# Antibody Fv substitutions against a DUF2188 domain-containing protein

An asparagine on a helix of the target, the DUF2188 domain-containing protein from Arthrobacter crystallopoietes, was the most distinctive residue of the site, accepting or donating hydrogen bonds with both CDR-H1 and CDR-H2 of the starting antibody Fv.

Target sequence: MGIKPIIETYCENGIWKSRRQDSQQIFASGGTRDQAIALGRAAARNTGAEHIVMDAEGRISERRSLPSRRAHGAAGAEPALSAG

Starting Fv: VH: QVQLQESGPGLVKPSETLSLTCTVSGGSINDALANWGWIRQPPGKGLEWIGSIAASGNTSYNPSLKSRVTISVDTSKNQFSLKMNSMTAADTAVYYCARVRLMLSFDGGGGVLNLFDYWGQGTLVTVSS VL: QSALTQPPSVSGAPGQRVAISCTGSSAYISSSNFVHWYQQLPRTAPKLLIYGNSRRASGVPDRFSGSQSGTSASLVITGLQPEDEADYFCQSLDLETGISVFGTGTKVTVL

The two are predicted to dock like this:
């Protein structure tokens, strides 16, 4: 598998946002921190992306990717995406 | 405005495979806040969710149908598709494609709503010899 | 068989109030699970009517309202009008499995 896309959830001027890292396109804005993280996580699963959360100071506070499979795609049980 | 349109054969013989395509226009299938679903409705009866797919290829399926259903996505054509094996007369229904919109809950508890906000017109599929 | 149960039919005269219940297990209806409602006019595709238990979709008149309590949700139509004659479906998602389910459906007849 090549380089995974990245979705970033971050806070800018008191407003929580999510964007695609490669294009810098913001696709979600508003809500509480926990709400924004939940939506960004769902978006990352929808796009096959890794999800990064940045704190108010711009530091990475959380990184999540889809569970990996064994070398040929076999894997253990995976919880549902909407478990948020 | 997003529009969805089903296409495929209206008649399928028993034991054969149904193949339907949904074409999405007025928006991108590669929408980070959307999944894409198939729902069916036998004449005079209720709605049955068949399954849904994200642009990444992640799927979820109705457990009662999972063994004979495959949903796929082609982002380059802005389309997603349904294949259903081993069709019988009980599978005669109107088949709908729909967009599943992901939204925040409003009450502050967190979580993501999954609602079907745009539907195709539906296509009748009859299973008959 | 659906995990969400609705009465098969309800009826009312113009101007009256009708209510449609949607009951299920806590996997589908709870304080963490939200119910959505769809209106299906004769020979048409379903249309989103109510989402998140009680929010009206764009263009939906305020005579439609929704609520949820315990493992039950309710759609209420006040001031019933002839164009409200349709089938109504609730829908929810099991958050653990990702399985979506529609209710059994209710036909509203305007007398």

All structures and binding outcomes here were predicted computationally, and none was measured. Binder residues are marked VH or VL and numbered sequentially along each chain.

In the starting model, that asparagine, target Asn46, was hydrogen bonded to VH Ala32, Ala34, Asn35 and Ser56, mostly through their backbones. VH Leu33 lay against target Phe27 and Leu39, while CDR-H3 covered the helical target residues Gln35, Ala38 and Leu39. Each design was built from the running best and compared with it.

## Design 1: VL Leu93Tyr

VL Leu93Tyr, in CDR-L3, was predicted to improve binding greatly and became the running best. Neither leucine nor the larger, more polar tyrosine kept a stable contact with the target. The pose shifted, but the contacts did not explain the gain.

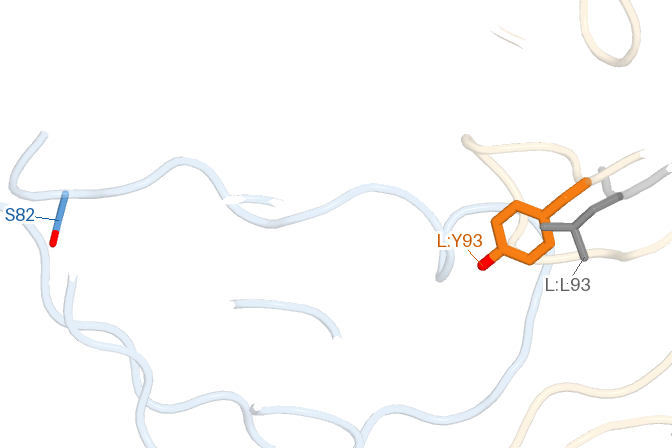
VL Leu93Tyr with target Ser82, showing the old side chain in gray, the new one in orange and the target in blue. Each close-up shows one of several predicted models, with close polar atoms joined by dashes; the discussion ignores those that don't recur across predictions.

## Design 2: VH Met103Arg

With VH Met103Arg in CDR-H3, predicted affinity was essentially unchanged, and methionine was retained. Both side chains only grazed target Leu39, suggesting that the position was peripheral enough to tolerate a charge.

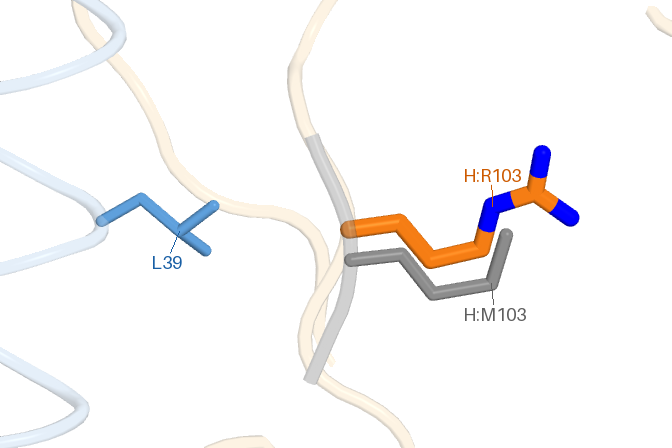
VH Met103Arg with target Leu39.

## Design 3: VH Asn30Asp, Val100Ser, Leu104Ile and Val112Ile

When VH Asn30Asp, Val100Ser, Leu104Ile and Val112Ile were combined, predicted affinity rose, and all four were carried forward. In CDR-H1, VH Asn30 had only brushed target Arg20 and Thr47, whereas the negatively charged aspartate formed a salt bridge with that arginine.

In CDR-H3, VH position 100 had no lasting target contact before or after. VH Ile104 still packed against target Gln35 and Leu39 but lost Gly30, and VH Ile112 kept target Ala38 but lost Leu39. The shifted pose also gave VH Asn35 a hydrogen bond to target Asn46. No single substitution could be credited.

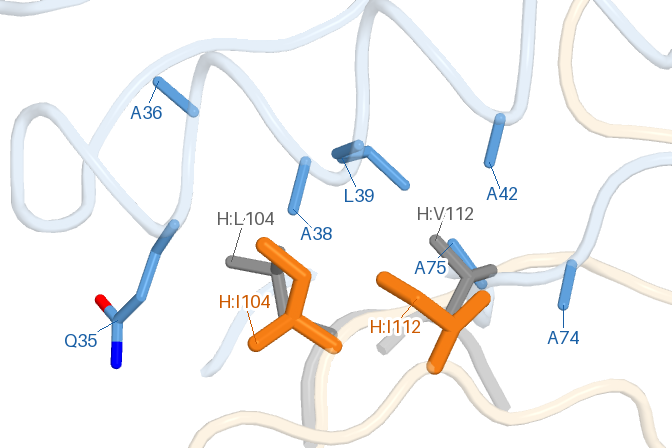
VH Leu104Ile and Val112Ile with target residues including Gln35, Ala38 and Leu39, the old binder overlaid on the new pose.

## Design 4: VH Ala55Gly

VH Ala55Gly, in CDR-H2, left predicted affinity about level and was not kept. Neither residue engaged the target steadily. A shift in pose brought VH Asn58 against target Thr47 and VL Leu95 against target Arg45, without evident benefit.

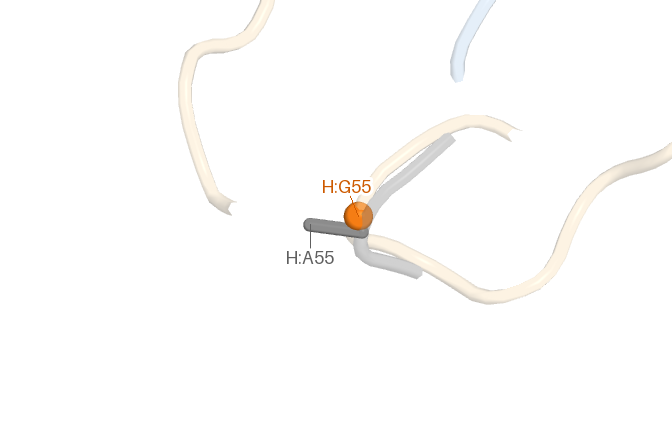
VH Ala55Gly, with the old binder overlaid on the new pose and no target residue near enough to draw.

## Design 5: VH Leu33Met

The CDR-H1 substitution VH Leu33Met was predicted to impair binding and was discarded. Methionine met target Phe27 and Leu39 just as leucine had, and in the shifted pose VH Asn58 gained a hydrogen bond to the backbone of target Arg69. These contacts did not account for the loss, although branched leucine may have fitted the hydrophobic patch better than flexible methionine.

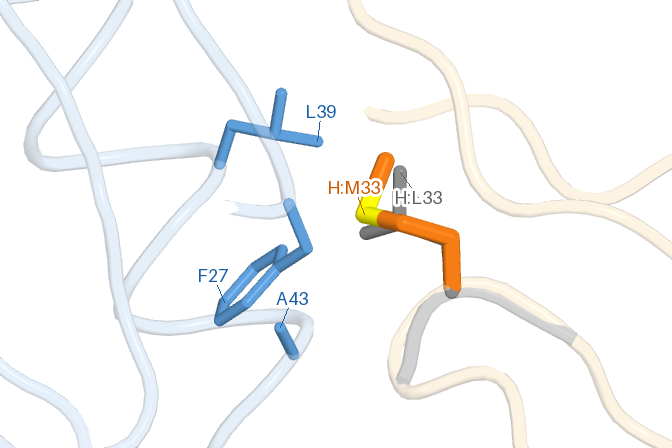
VH Leu33Met with target Phe27, Leu39 and Ala43, the old binder overlaid on the new pose.

## Design 6: VH Thr59Ser, Leu102Arg, Ile104Leu and Leu113Tyr

With VH Thr59Ser, Leu102Arg, Ile104Leu and Leu113Tyr, predicted affinity fell steeply, and the running best stood. VH Leu102 had rested on target Ala42, Gly73 and Ala74, and VH Ile104 on target Gln35 and Leu39, while the other two positions made only marginal contact. The variant could not be placed reliably. A charged arginine on that largely nonpolar surface was a plausible cause, but its effect was not isolated.

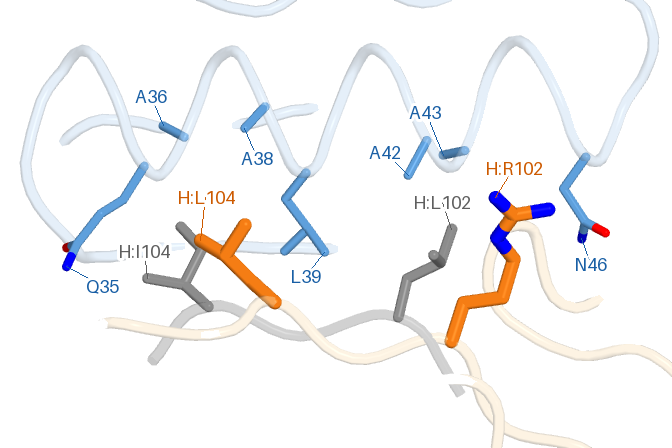
VH Leu102Arg and Ile104Leu with target residues including Gln35, Leu39, Ala42 and Asn46.

## Design 7: VH Asn35Phe

VH Asn35Phe, in CDR-H1, was predicted to impair binding and was not adopted. The asparagine had hydrogen bonded to target Asn46 and His72, whereas phenylalanine, in a shifted pose, merely leaned on target Asn46. The ring has no polar group to replace those bonds, which probably explained the decline.

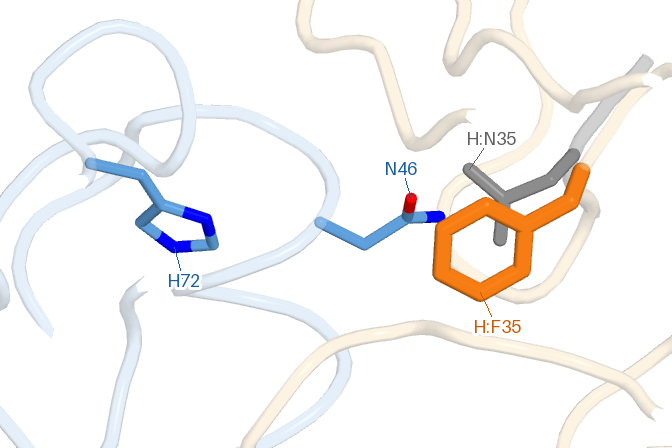
VH Asn35Phe with target Asn46 and His72.

## Design 8: VH Ala34Trp, Ser60Glu, Ile104Val and Asn114Asp

Together, VH Ala34Trp, Ser60Glu, Ile104Val and Asn114Asp were predicted to impair binding severely, and none was kept. The backbone of VH Ala34 had bonded to target Asn46, and VH Ile104 had covered target Gln35 and Leu39. VH Ser60 and Asn114 had skimmed the loop around target His72. No dependable pose emerged, so crowding by the bulky tryptophan remained only one possible explanation.

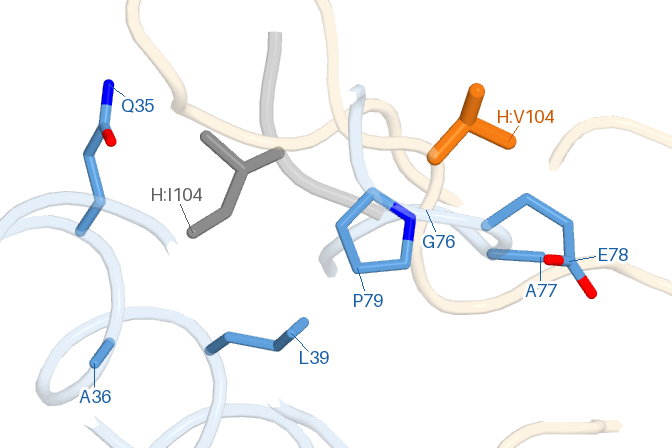
VH Ile104Val with target residues including Gln35, Leu39 and Pro79, the variant overlaid on the earlier pose.

## Design 9: VH Gly111Ser

After VH Gly111Ser in CDR-H3, predicted affinity rose, giving a new running best. Glycine had made no persistent contact, and serine only just reached target Gln35. As the pose shifted, however, VH Asn58 gained packing with target Ser68 and a hydrogen bond to the backbone of target Arg69, and VH Ile104 met target Gly31. Serine may have acted indirectly by restricting the loop's flexibility.

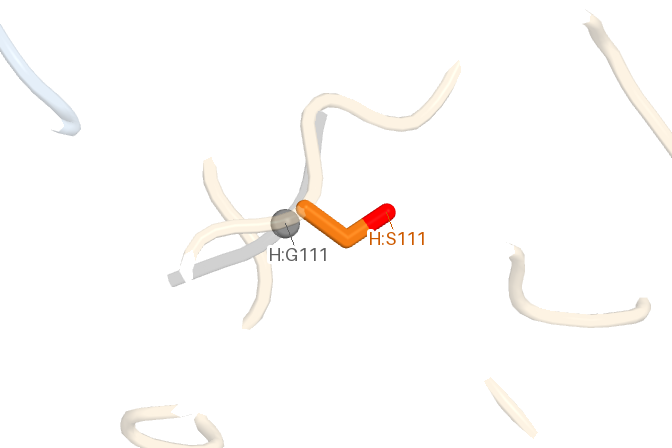
VH Gly111Ser, with the old binder overlaid on the new pose and no target residue near enough to draw.

## Design 10: VH Ser60Gly

VH Ser60Gly, in CDR-H2, caused a large fall in predicted affinity and was rejected. Serine had lightly touched target Arg69, and glycine had no stable partner. The pose moved, and the contacts that VH Asn58 and Ile104 had gained in design 9 disappeared. Serine may therefore have supported the backbone shape that presented VH Asn58 to the target loop.

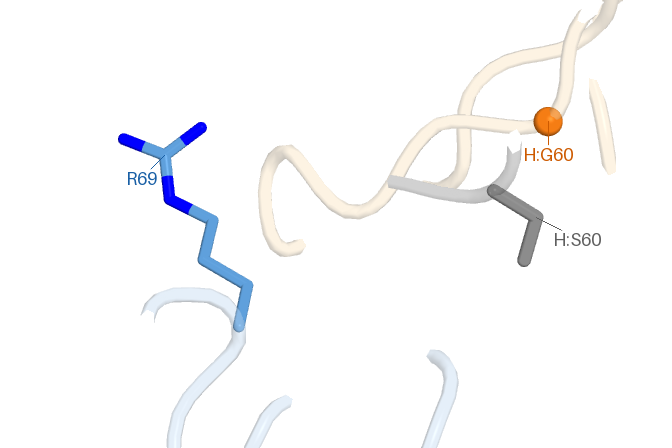
VH Ser60Gly with target Arg69.

## Design 11: VH Leu102Ile

VH Leu102Ile, in CDR-H3, was predicted to impair binding, so leucine stayed. Packing at this position moved from target Ala42 to Asn46. VH Ser56 exchanged its hydrogen bonds to the backbone of target Arg45 and Asn46 for bonding to target Thr47, while VH Asn58 picked up target Asn46 and Thr47. Branching closer to the backbone may have nudged the Fv into a less favorable position on the helix.

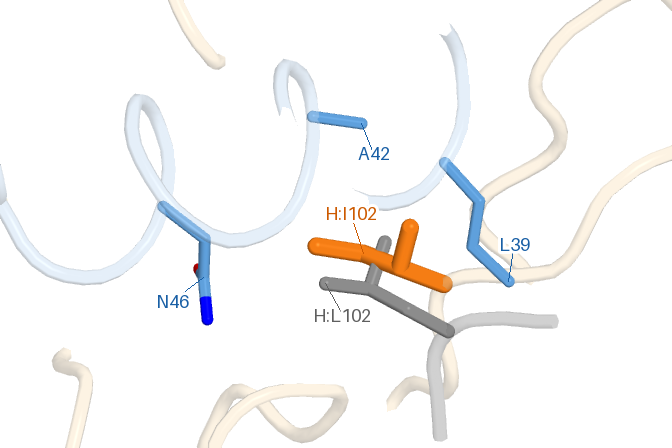
VH Leu102Ile with target Leu39, Ala42 and Asn46.

## Design 12: VH Asp30Gln

VH Asp30Gln, in CDR-H1, made little difference to predicted binding, and aspartate remained. The pose shifted, and the salt bridge with target Arg20 gave way to a hydrogen bond from the binder backbone, which apparently served about as well.

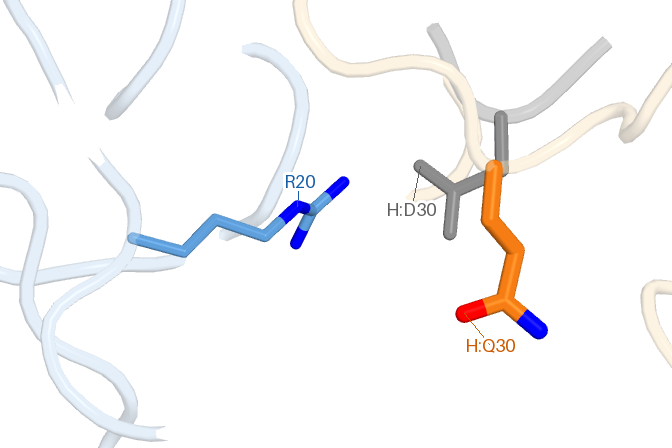
VH Asp30Gln with target Arg20.

## Design 13: VH Asp30His

With VH Asp30His, predicted affinity held roughly steady, and the running best was unchanged. Histidine also replaced the salt bridge with a backbone hydrogen bond to target Arg20. Together with design 12, this suggested that a negative charge was dispensable here.

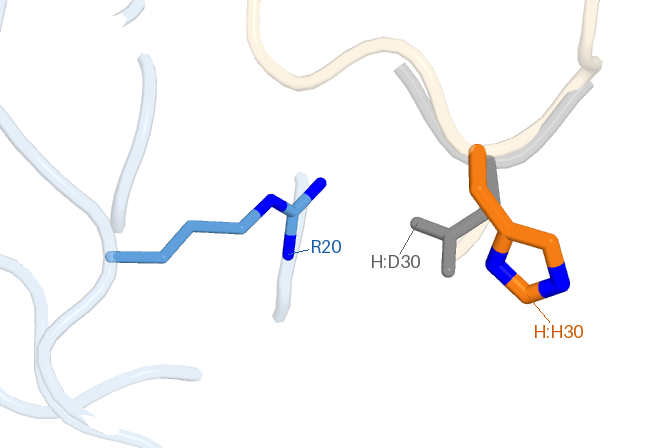
VH Asp30His with target Arg20.

## Design 14: VH Met103Phe

VH Met103Phe lowered predicted affinity and was set aside. Contact with target Leu39 stayed marginal, but the pose changed. VH Leu33 gained target Ala43, while VH Ser56 lost its bond to target Arg45, VH Asn58 left target Ser68, and VH Ile104 left target Gly31. Since arginine had been tolerated, CDR-H3 may have accommodated a flexible chain here more readily than a rigid ring.

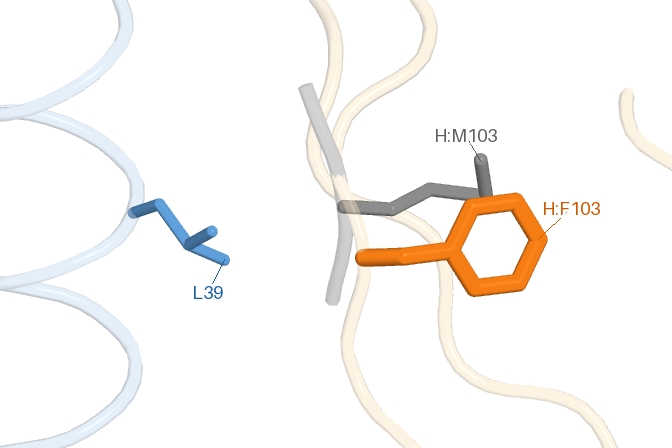
VH Met103Phe with target Leu39.

## Design 15: VH Ser56Gly

The CDR-H2 substitution VH Ser56Gly was predicted to impair binding and was not retained. Serine had hydrogen bonded to the backbone of target Arg45 and Asn46 and sat against target Thr47, whereas glycine kept only a faint contact with that threonine. The shifted pose both gained and lost contacts elsewhere. Removing the hydroxyl probably loosened an anchor at the end of the helix.

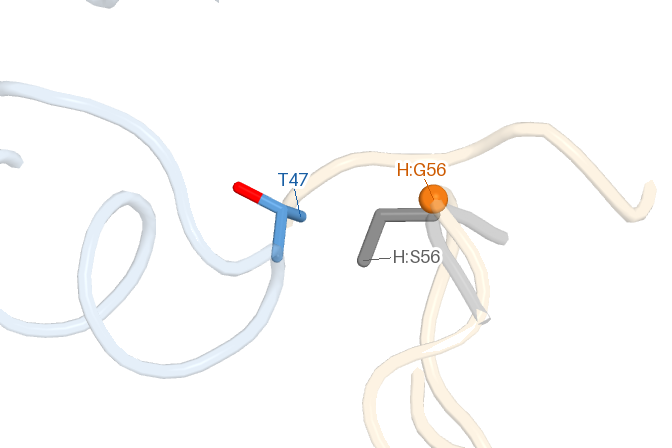
VH Ser56Gly with target Thr47, the old binder overlaid on the new pose.

## Design 16: VH Ala32Gln, Leu102Asp, Met103Leu and Ser111Pro

With VH Ala32Gln, Leu102Asp, Met103Leu and Ser111Pro, predicted affinity fell sharply, and the set was dropped. The Fv adopted a different pose. VH Gln32 bonded to target Arg20 and packed against Ala43 and Thr47, giving up alanine's contact with target Phe27. VH position 102 moved from target Ala42 to Leu39, VH Leu103 lost touch with the target, and VH Pro111 settled on target Gln35 and Leu39. A carboxylate beside a hydrophobic side chain may have been costly, but the four effects could not be separated.

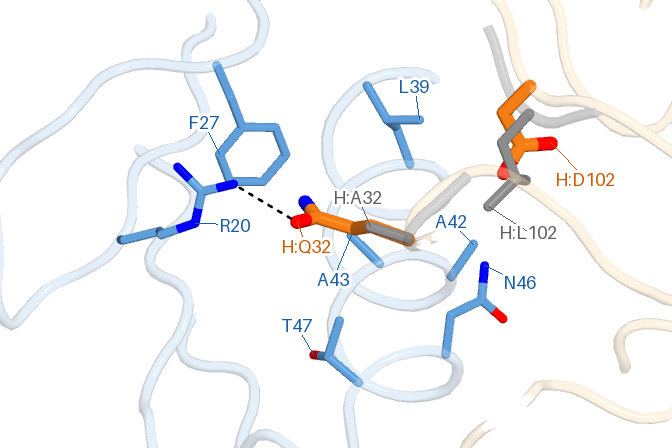
VH Ala32Gln and Leu102Asp with target residues including Arg20, Phe27, Leu39 and Ala42, the old binder overlaid on the new pose.

## Design 17: VH Ala34Val, Ala54Gly, Ser56Leu and Tyr61Leu

VH Ala34Val, Ala54Gly, Ser56Leu and Tyr61Leu were jointly predicted to impair binding greatly, leaving the running best in place. The first three positions had all engaged target Asn46, and VH Tyr61 had rested on target Ala71. The variant's placement was too uncertain to interpret. Disruption around target Asn46 seemed likely, though no one substitution could be blamed.

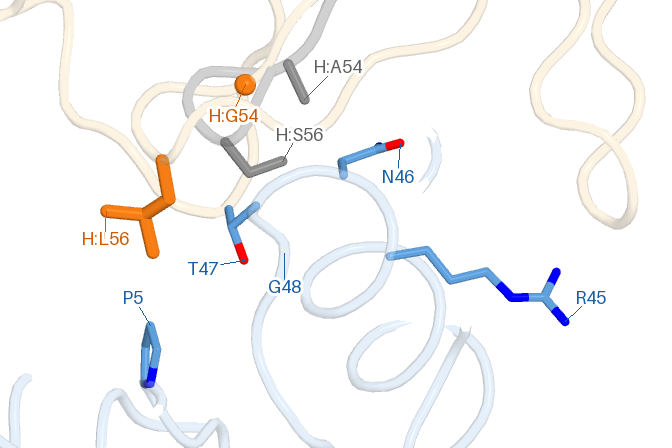
VH Ser56Leu and Ala54Gly with target residues including Arg45, Asn46 and Thr47.

## Design 18: VH Leu102Ser

Following VH Leu102Ser, predicted affinity fell, and leucine was kept. Where leucine had packed against target Ala42, the small polar serine only skimmed target Leu39 and Ala42. The shifted pose brought VH Leu33 onto target Ala43 but cost hydrogen bonds to target Arg45 and Arg69 and packing with target Gly31. Taken with design 11, this suggested that both the bulk and the shape of leucine mattered.

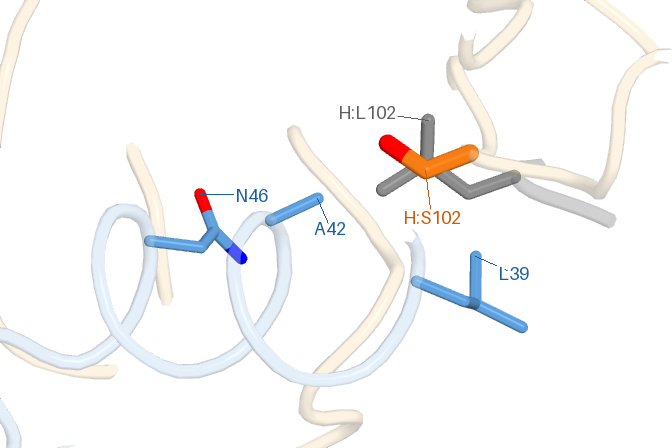
VH Leu102Ser with target Leu39, Ala42 and Asn46.

## The resulting Fv and the target's preferences

Design 9 was the best overall and was predicted to bind far better than the starting Fv. It carried VL Leu93Tyr with VH Asn30Asp, Val100Ser, Leu104Ile, Gly111Ser and Val112Ile.

Final Fv: VH: QVQLQESGPGLVKPSETLSLTCTVSGGSIDDALANWGWIRQPPGKGLEWIGSIAASGNTSYNPSLKSRVTISVDTSKNQFSLKMNSMTAADTAVYYCARSRLMISFDGGGSILNLFDYWGQGTLVTVSS VL: QSALTQPPSVSGAPGQRVAISCTGSSAYISSSNFVHWYQQLPRTAPKLLIYGNSRRASGVPDRFSGSQSGTSASLVITGLQPEDEADYFCQSYDLETGISVFGTGTKVTVL

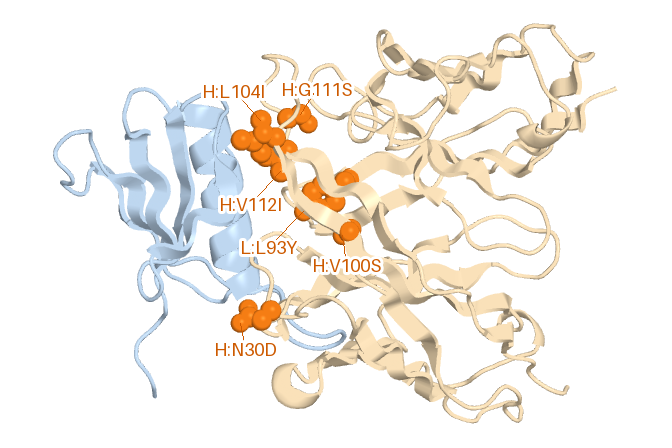
The final complex, with the target in pale blue, the binder in pale orange and side chains that differ from the start as orange spheres.

The predictions favored small or polar residues around target Asn46: alanines at VH 32, 34 and 54, and hydrogen-bonding side chains at VH Asn35 and Ser56. Next to these, they favored branched hydrophobic residues, with VH Leu33 on target Phe27 and Leu39, VH Leu102 on target Ala42, and VH Ile104 and Ile112 around target Leu39. The alanines and isoleucines were never tested singly, so their roles were less certain. VH Asn58, Thr59, Tyr61 and Lys66, with VL Leu95, held the target loop from Ser68 to His72.

VL Tyr93, VH Ser60 and VH Ser111 were favored despite little direct contact. VH 30 accepted aspartate, glutamine or histidine opposite target Arg20, and VH 103 accepted methionine or arginine. The predictions argued against phenylalanine at VH 35 or 103, glycine at VH 56 or 60, and even conservative replacement of VH Leu33 or Leu102.